# Reading a minibinder's interface with a tail protein

The target is a tail protein found in metagenomic data, and the sequence used here may be just one domain of it.

Target sequence: MFYSFGLPIPANTLKTAPKELEVNLTWGVITEVEIRFPPRCVGLANIKILERRHQLWPTNLDEWFYGDDETIKWDEYHELFEMPAIFTLLGYNGDDTFPHTPIIRFEILHPLAAMAKYGGVSPYPQVRRITWEEL

Starting binder, a 75-residue minibinder: SKEDLMYQLMLLMLRLENLEEVLAEVNQKMREAAAAGISANSPYGRRLARARRRAYERMGRARESMAAVIRELAQ

Modelled complex:
């Protein structure tokens, strides 16, 4: 499945009070994430992604994605096995005049298809081992 | 389908087993830190407490998800 969300961020949206959009994703594995920044953002529109109110992306805490007429896209293997899969898209916008609407997209595959995308062939159930350090 | 629900249930059981191992590891690290005189309010102590809380929260969600899958399988 391929999910696409627009986050309209009004002008003068403060970092301390960002625009929020709560989304519910489907069961599976996130295998790709994409953020499209529209033209003329000039780095003023900023995006952060939370899973259940915890920052998931970008991985470095208290940092945000930003861009100008560009697409940030990366491969992932993020398991969504505990439902509901509740995510929050946060945005702030330092533009004093224009709103900006970045688009956030998720590719979510069935676990077997996700394994196959990365060369896996096992039909047996497998989960990525969570470490205490990443919690 | 029933096949997908059974597969989902097996994945949740594996996730819960992993989280139980993580929780046991964190509890042991907290005991070791206390024995070494490291404050629970130190950066390390707070990081362990966060990990413990998040592991417990995730275990609860995994159990809730398993219950929902079992209910659907019973229909």
């Amino acid at each position: 499945m391929f999910y696409s969300f627009g986050l309209p961020i009004p002008a003068n949206t403060l970092k301390t009070a960002p625009k929020e959009l709560e989304v519910n994703l489907t069961w599976g594995v996130i295998t790709e994430v994409e953020i499209r920044f529209p033209p003329r953002c000039v780095g003023l529109a900023n995006i952060k992604i939370l899973e259940r109110r915890h920052q998931l992306w970008p991985t470095n805490l208290d940092e945000w994605f930003y861009g100008d007429d560009e697409t940030i896209k990366w491969d992932e293997y993020h398991e969504l096995f505990e439902m509901p899969a509740i995510f929050t898209l946060l945005g702030y916008n330092g533009d004093d005049t224009f709103p900006h609407t970045p688009i956030i997209r998720f590719e979510i595959l069935h676990p077997l298809a996700a394994m196959a995308k990365y060369g896996g062939v096992s039909p047996y159930p497998q989960v990525r081992r969570i470490t205490w350090e990443e919690l | 389908s029933k096949e997908d629900l059974m597969y989902q249930l097996m994945l949740l059981m594996l996730r819960l087993e992993n989280l139980e191992e993580v929780l046991a590891e964190v509890n042991q690290k907290m005991r070791e830190a206390a024995a070494a005189g490291i404050s629970a309010n130190s950066p390390y102590g707070r990081r362990l407490a966060r990990a413990r809380r998040r592991a417990y929260e995730r275990m609860g969600r995994a159990r809730e998800s398993m219950a929902a899958v079992i209910r659907e399988l019973a229909q």

The site is mostly loops. It includes the target's Trp27 and His110–Leu112, the acidic pair Glu79 and Glu82, and a long stretch from Pro125 to Leu135. The binder lays two helices across it.

All structures here are predicted, and every verdict on binding is computed from them rather than measured. Each design makes changes to the binder and is compared with the parent, the best design so far.

## 1. Y7P

Is Y7P a gain or a loss for binding?

Result: Seemingly neither; the prediction is a wash.

In the first helix, the binder's Tyr7 rests against the target's His110, Pro111, Leu112 and Pro125. Proline only grazes Pro125, and it usually strains a helix. That so little changes suggests this ring is dispensable, or that its loss matters less near the helix's start. The parent stays.

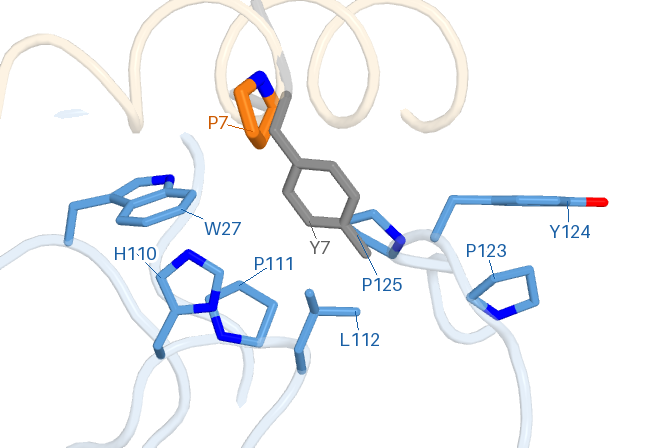
Y7P near the target's His110, Pro111, Leu112 and Pro125, with the old side chain gray, the new one orange and target residues blue. Dashes in these pictures mark polar contacts in a single prediction; the description keeps to bonds found in a majority of the models.

## 2. Y7W/V22Y/R50D

True or false: with Y7W/V22Y/R50D, the binder no longer binds as well as the parent.

Result: True, it is predicted to bind less well.

Trp7 trades the target's Pro111 and Leu112 for Trp27 and Tyr124. Tyr22 spreads beyond Trp132 to Ile130, Thr131 and Leu135, while the binder's Val26 loses Trp132. In the second helix, Asp50 gives up arginine's hydrogen bond to the target's Leu135 backbone. Any of these changes could be responsible, and none is kept.

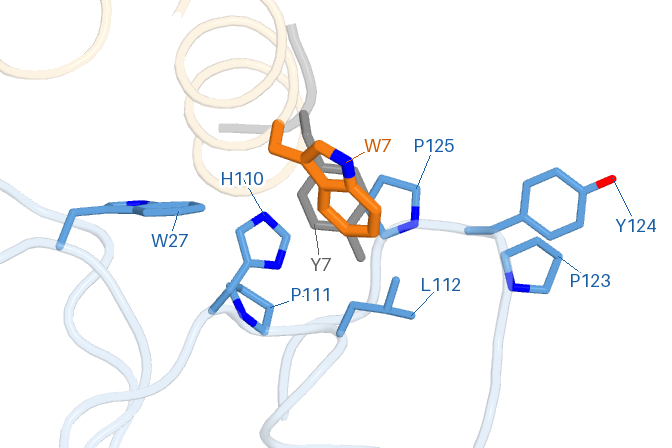
Y7W among the target's Trp27, His110, Tyr124 and Pro125.

## 3. L14Y/R54T/R58K

Does L14Y/R54T/R58K strengthen, weaken or preserve binding?

Result: Weakens it greatly, by this estimate.

In the parent, Leu14 lies on the target's Pro125 and Val127, Arg54 meets His54 and Leu135, and Arg58 forms a salt bridge with Glu82 while touching Ile130. The new design cannot be placed reliably on the target. Tyrosine adds bulk, and threonine and lysine shorten the reach, but their effects cannot be separated.

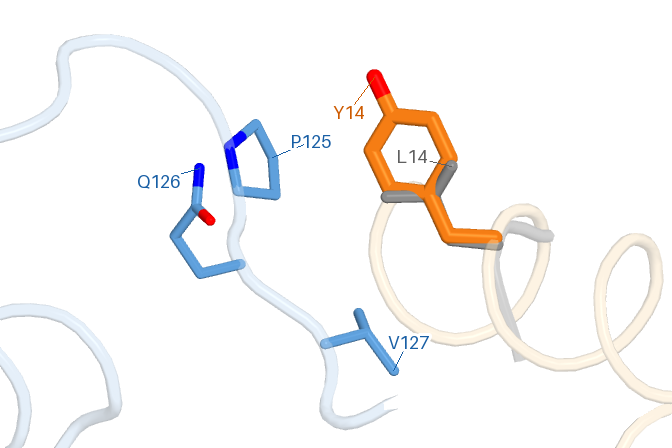
L14Y beside the target's Pro125, Gln126 and Val127.

## 4. L14F/V22S/R47P

Does L14F/V22S/R47P bring about stronger binding than the parent's?

Result: No, predicted binding weakens sharply.

Phe14 keeps leucine's partners. Ser22 leaves the target's Trp132 and hydrogen-bonds to the Ile130 backbone. Pro47 hardly reaches Trp132 and loses arginine's hold on Glu133, and the binder's Tyr44 also comes off Trp132. Uncovering that large hydrophobic ring is a plausible cause, as is a proline in the second helix.

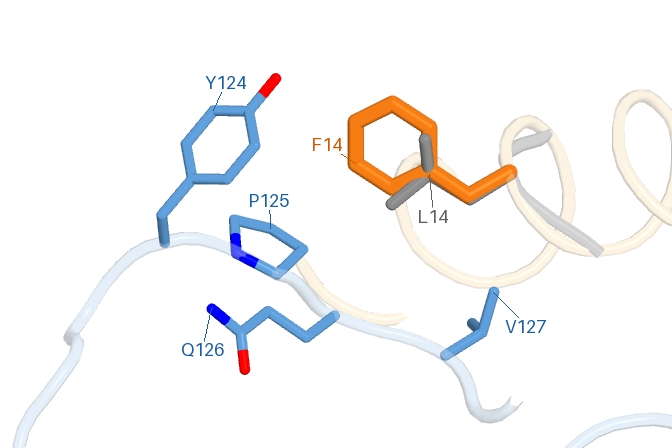
L14F next to the target's Pro125 and Val127.

## 5. R15D

Up, down or flat: binding after R15D?

Result: Far down, in the prediction.

The binder's Arg15 forms salt bridges with the target's Glu79 and Glu82 and leans on Ile130. With aspartate there, no dependable bound arrangement emerges. A negative charge facing these carboxylates probably turns attraction into repulsion.

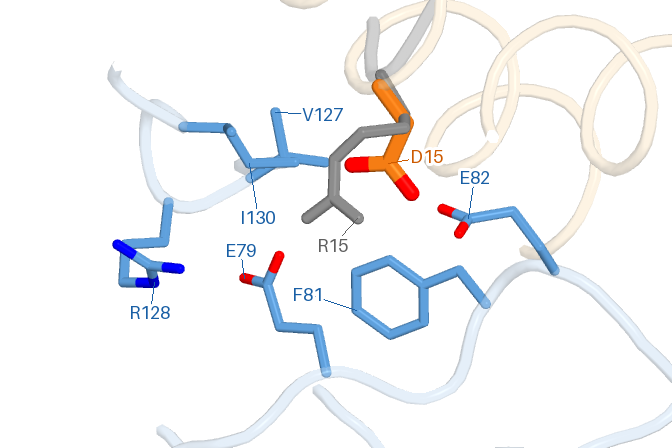
R15D, laid onto the parent's pose, near the target's Glu79, Glu82 and Ile130.

## 6. A55F

Evaluate A55F: better binder, worse binder or equivalent?

Result: A worse binder, as modelled.

Ala55, in the second helix, only brushes the target's Leu135. Phenylalanine reaches Ile130, Thr131, Trp132 and Leu135, but the binder's Asn18 stops packing against Ile130 and Arg50 loses its hydrogen bond to the Leu135 backbone. The ring may crowd a stretch that already fits. The starting design remains the parent.

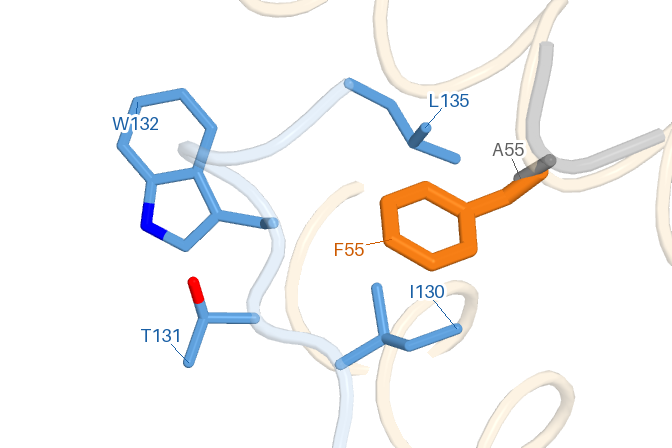
A55F against the target's Ile130, Thr131, Trp132 and Leu135.

## 7. L11Y/L12V/K29R

Would you call L11Y/L12V/K29R a gain or a loss for binding?

Result: Seemingly a gain, going by the prediction.

Tyr11 keeps leucine's contacts with the target's Phe81, Pro111 and Pro125 and exchanges Val127 for Trp27. An aromatic ring plausibly suits this cluster of aromatics and prolines. The smaller Val12 withdraws from Glu82 and mostly from Phe81, while the binder's Arg15 and Ser65 now pack against Glu82. Arg29 lies on Trp132, as lysine did. The credit belongs to the set, which becomes the new parent.

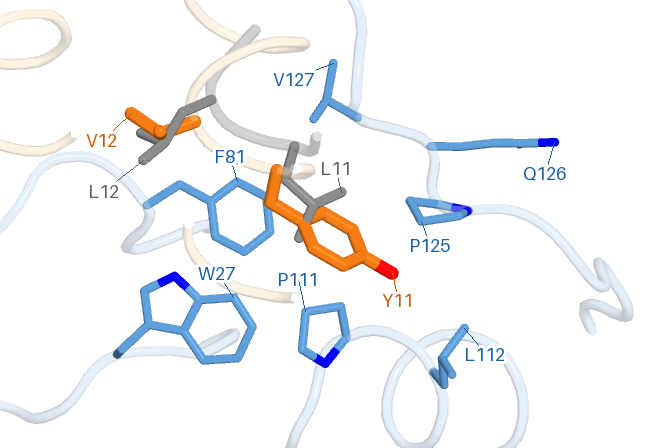
L11Y and L12V with the target's Trp27, Phe81, Pro111 and Pro125.

## 8. R15K

True or false: R15K leaves the binder binding less well than the parent.

Result: False; it is expected to bind about as well.

In this parent, Arg15 pairs with the target's Glu79 and Glu82 and also hydrogen-bonds to the Arg128 backbone. Lysine keeps Glu79 and that backbone bond, loses Glu82, and packs on Val127 instead of Ile130. A long, positive side chain appears to be enough. With no clear gain, arginine stays.

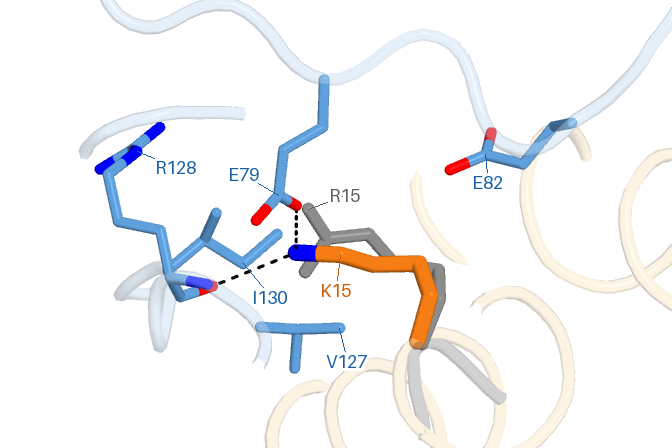
R15K facing the target's Glu79, Glu82, Val127 and Arg128.

## 9. R15L

What is your best estimate for R15L: is binding strengthened, weakened or preserved?

Result: Weakened, by this estimate.

Leucine still touches the target's Glu82 but can form neither the salt bridges nor the hydrogen bond to Arg128. The binder's Leu19 and Val22 pick up Ile130, yet this extra packing apparently cannot replace the polar interactions.

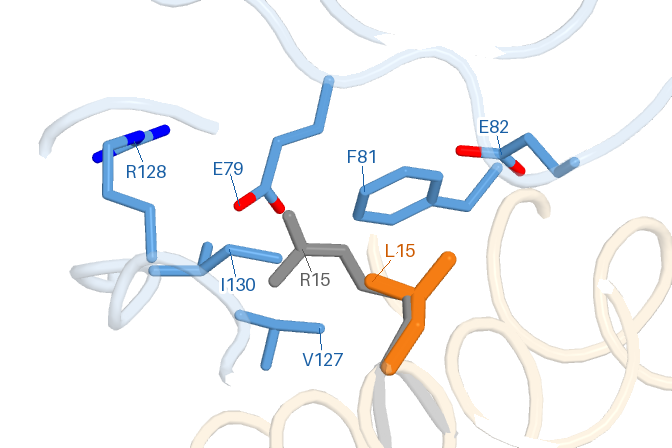
R15L near the target's Glu79, Glu82 and Ile130.

## 10. R61W

Does R61W make for stronger binding than the parent's?

Result: No; predicted binding roughly matches it.

The binder's Arg61 sits against the target's Arg52, positive beside positive. Tryptophan removes that pairing and still packs on Arg52. Perhaps the repulsion is mild at this end of the interface; the contacts do not say. The change is not carried forward.

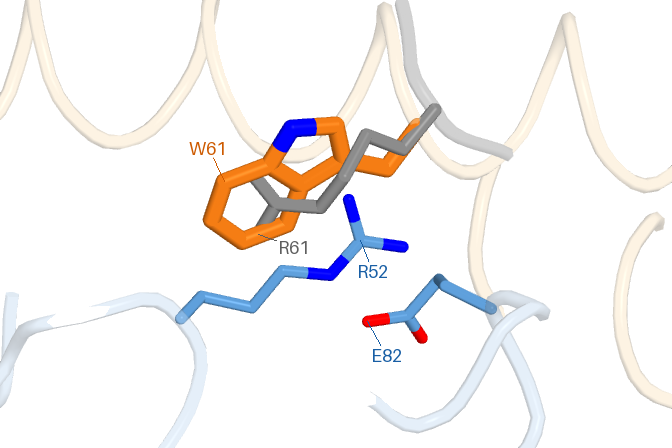
R61W beside the target's Arg52 and Glu82.

## 11. R15N

Binding after R15N: up, down or flat?

Result: Down, as computed.

Asparagine hydrogen-bonds to the target's Glu82 but loses Glu79, Arg128 and Ile130. The binder's Arg61 forms a new salt bridge with Glu82, without making up the difference. Taken with aspartate, lysine and leucine, this suggests position 15 needs positive charge and reach, beyond mere polarity.

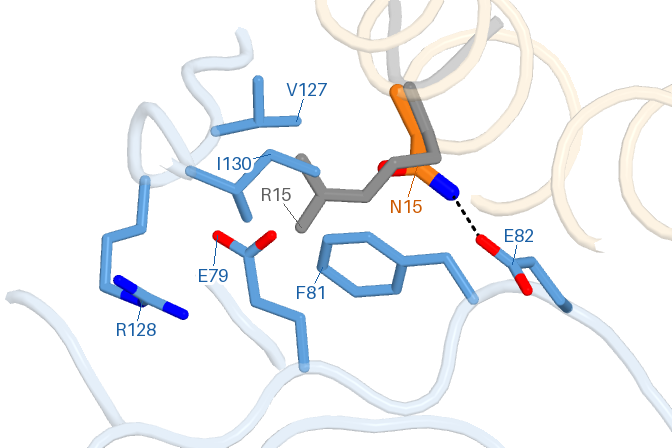
R15N with the target's Glu79, Glu82 and Arg128.

## 12. Y11F/V12Y/R58H

Evaluate Y11F/V12Y/R58H: better, worse or equivalent?

Result: A much worse binder, in the prediction.

No trustworthy pose is found, so only the parent's contacts guide us. Phe11 removes a hydroxyl near the target's Trp27 and Phe81, and Tyr12 adds bulk beside Phe81. His58 is shorter than arginine and mostly neutral, a poor substitute in the salt bridge to Glu82. Each could contribute.

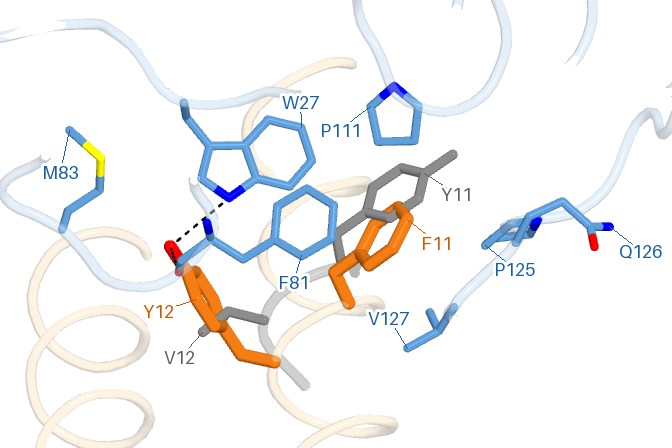
Y11F and V12Y near the target's Trp27, Phe81, Met83 and Pro125.

## 13. R58M

Is R58M, in your view, a gain or a loss for binding?

Result: Seemingly a loss, and the predicted drop is large.

Methionine is long but uncharged. It gives up the salt bridge to the target's Glu82 and only skims Ile130 and Leu135. The binder's Arg15 also loses its bond to the Arg128 backbone, and Ser65 stops packing against Glu82. Arg58 therefore seems to steady the surrounding interface, which may help explain designs 3 and 12.

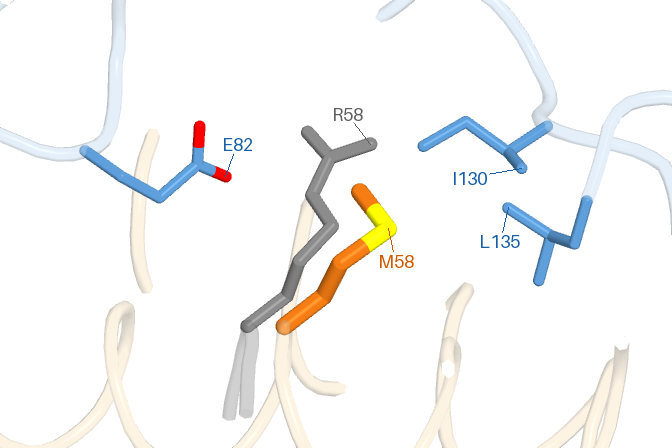
R58M among the target's Glu82, Ile130 and Leu135.

## 14. E21P/R50I/R54Y

True or false: with E21P/R50I/R54Y, binding falls short of the parent's.

Result: True, and by a wide predicted margin.

Pro21 removes a salt bridge to the target's Arg129 and puts a helix breaker in the middle of the first helix. Ile50 swaps a faint contact with Leu135 for one with Leu61. Tyr54 still lies against the target's His54 and Leu135 but loses the hydrogen bond to His54. The proline is a natural suspect, though it is not tested alone.

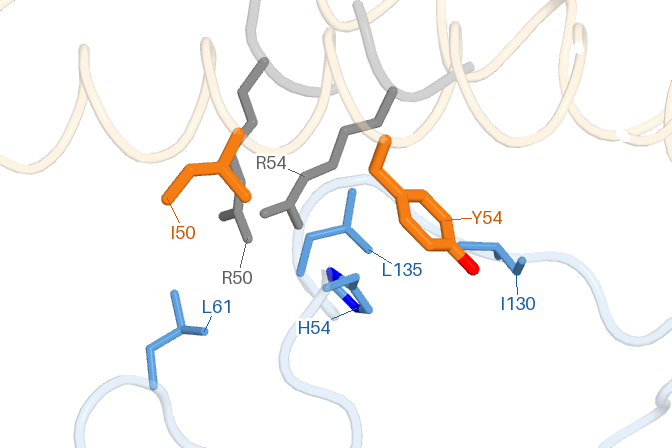
R54Y and R50I with the target's His54, Leu61 and Leu135.

## 15. R47H

Would you estimate that R47H strengthens, weakens or preserves binding?

Result: Strengthens it, by this estimate.

Like arginine, His47 packs on the target's Trp132 and hydrogen-bonds to the Glu133 backbone. It also packs against Glu133, and the binder's Ala51 now meets Trp132. The compact ring may let the second helix settle closer. This design becomes the parent.

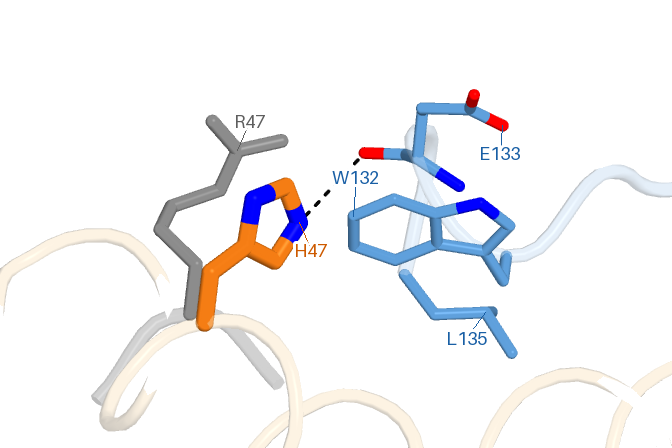
R47H beside the target's Trp132, Glu133 and Leu135.

## 16. Y7F/R29Q/R58M

Does Y7F/R29Q/R58M bring about stronger binding than the parent's?

Result: No, modelled binding weakens drastically.

The complex has no convincing pose. In the parent, Tyr7 touches the target's Trp27, His110 and Leu112, Arg29 lies on Trp132, and Arg58 pairs with Glu82. R58M alone caused a large predicted drop in design 13, so it is the likeliest cause, though the other changes may add to it.

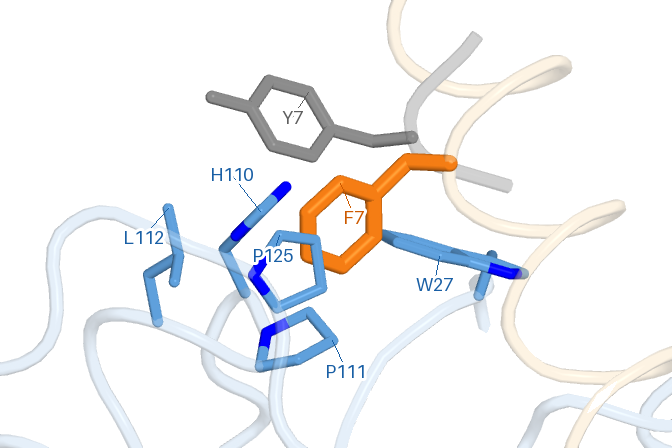
Y7F near the target's Trp27, His110 and Leu112.

## What this target wants from a binder

The best design overall is design 15, carrying L11Y/L12V/K29R/R47H. Its interface is modelled with confidence, and it is predicted to bind better than the start.

Final sequence: SKEDLMYQLMYVMLRLENLEEVLAEVNQRMREAAAAGISANSPYGRHLARARRRAYERMGRARESMAAVIRELAQ

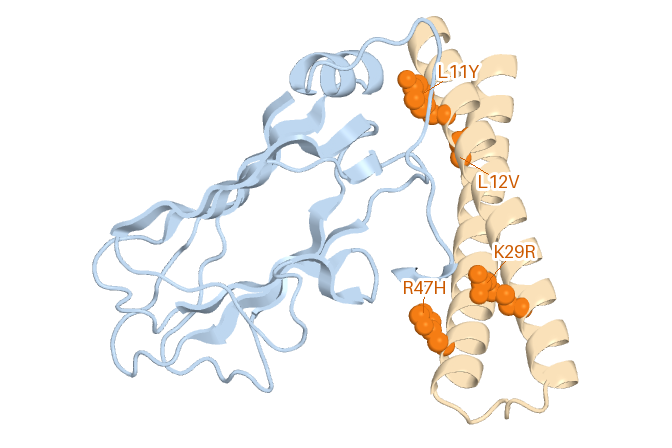
The final complex, with the target pale blue, the binder pale orange and side chains that differ from the start as orange spheres.

The predictions most clearly favor positive charge facing the target's Glu79 and Glu82: arginine or lysine at binder position 15, and arginine at 58. Every design that replaces Arg58 fares far worse, though lysine and histidine are tried only alongside other changes.

They also favor covering the target's Trp132, using histidine at 47 supported by the binder's Val22, Val26, Arg29, Tyr44, Leu48 and Ala51. Toward the target's Phe81 and Pro125, the preferred arrangement is an aromatic Tyr11 with a small Val12 and Leu14 alongside, although none is tested singly. Positions 7 and 61 look tolerant.

The predictions argue against an acidic or neutral residue at 15, losing the charge at 58, and a bulky ring at 55. Prolines at 21 and 47 appear only in much poorer designs. Added contacts seem to be of little help when they displace those that already fit.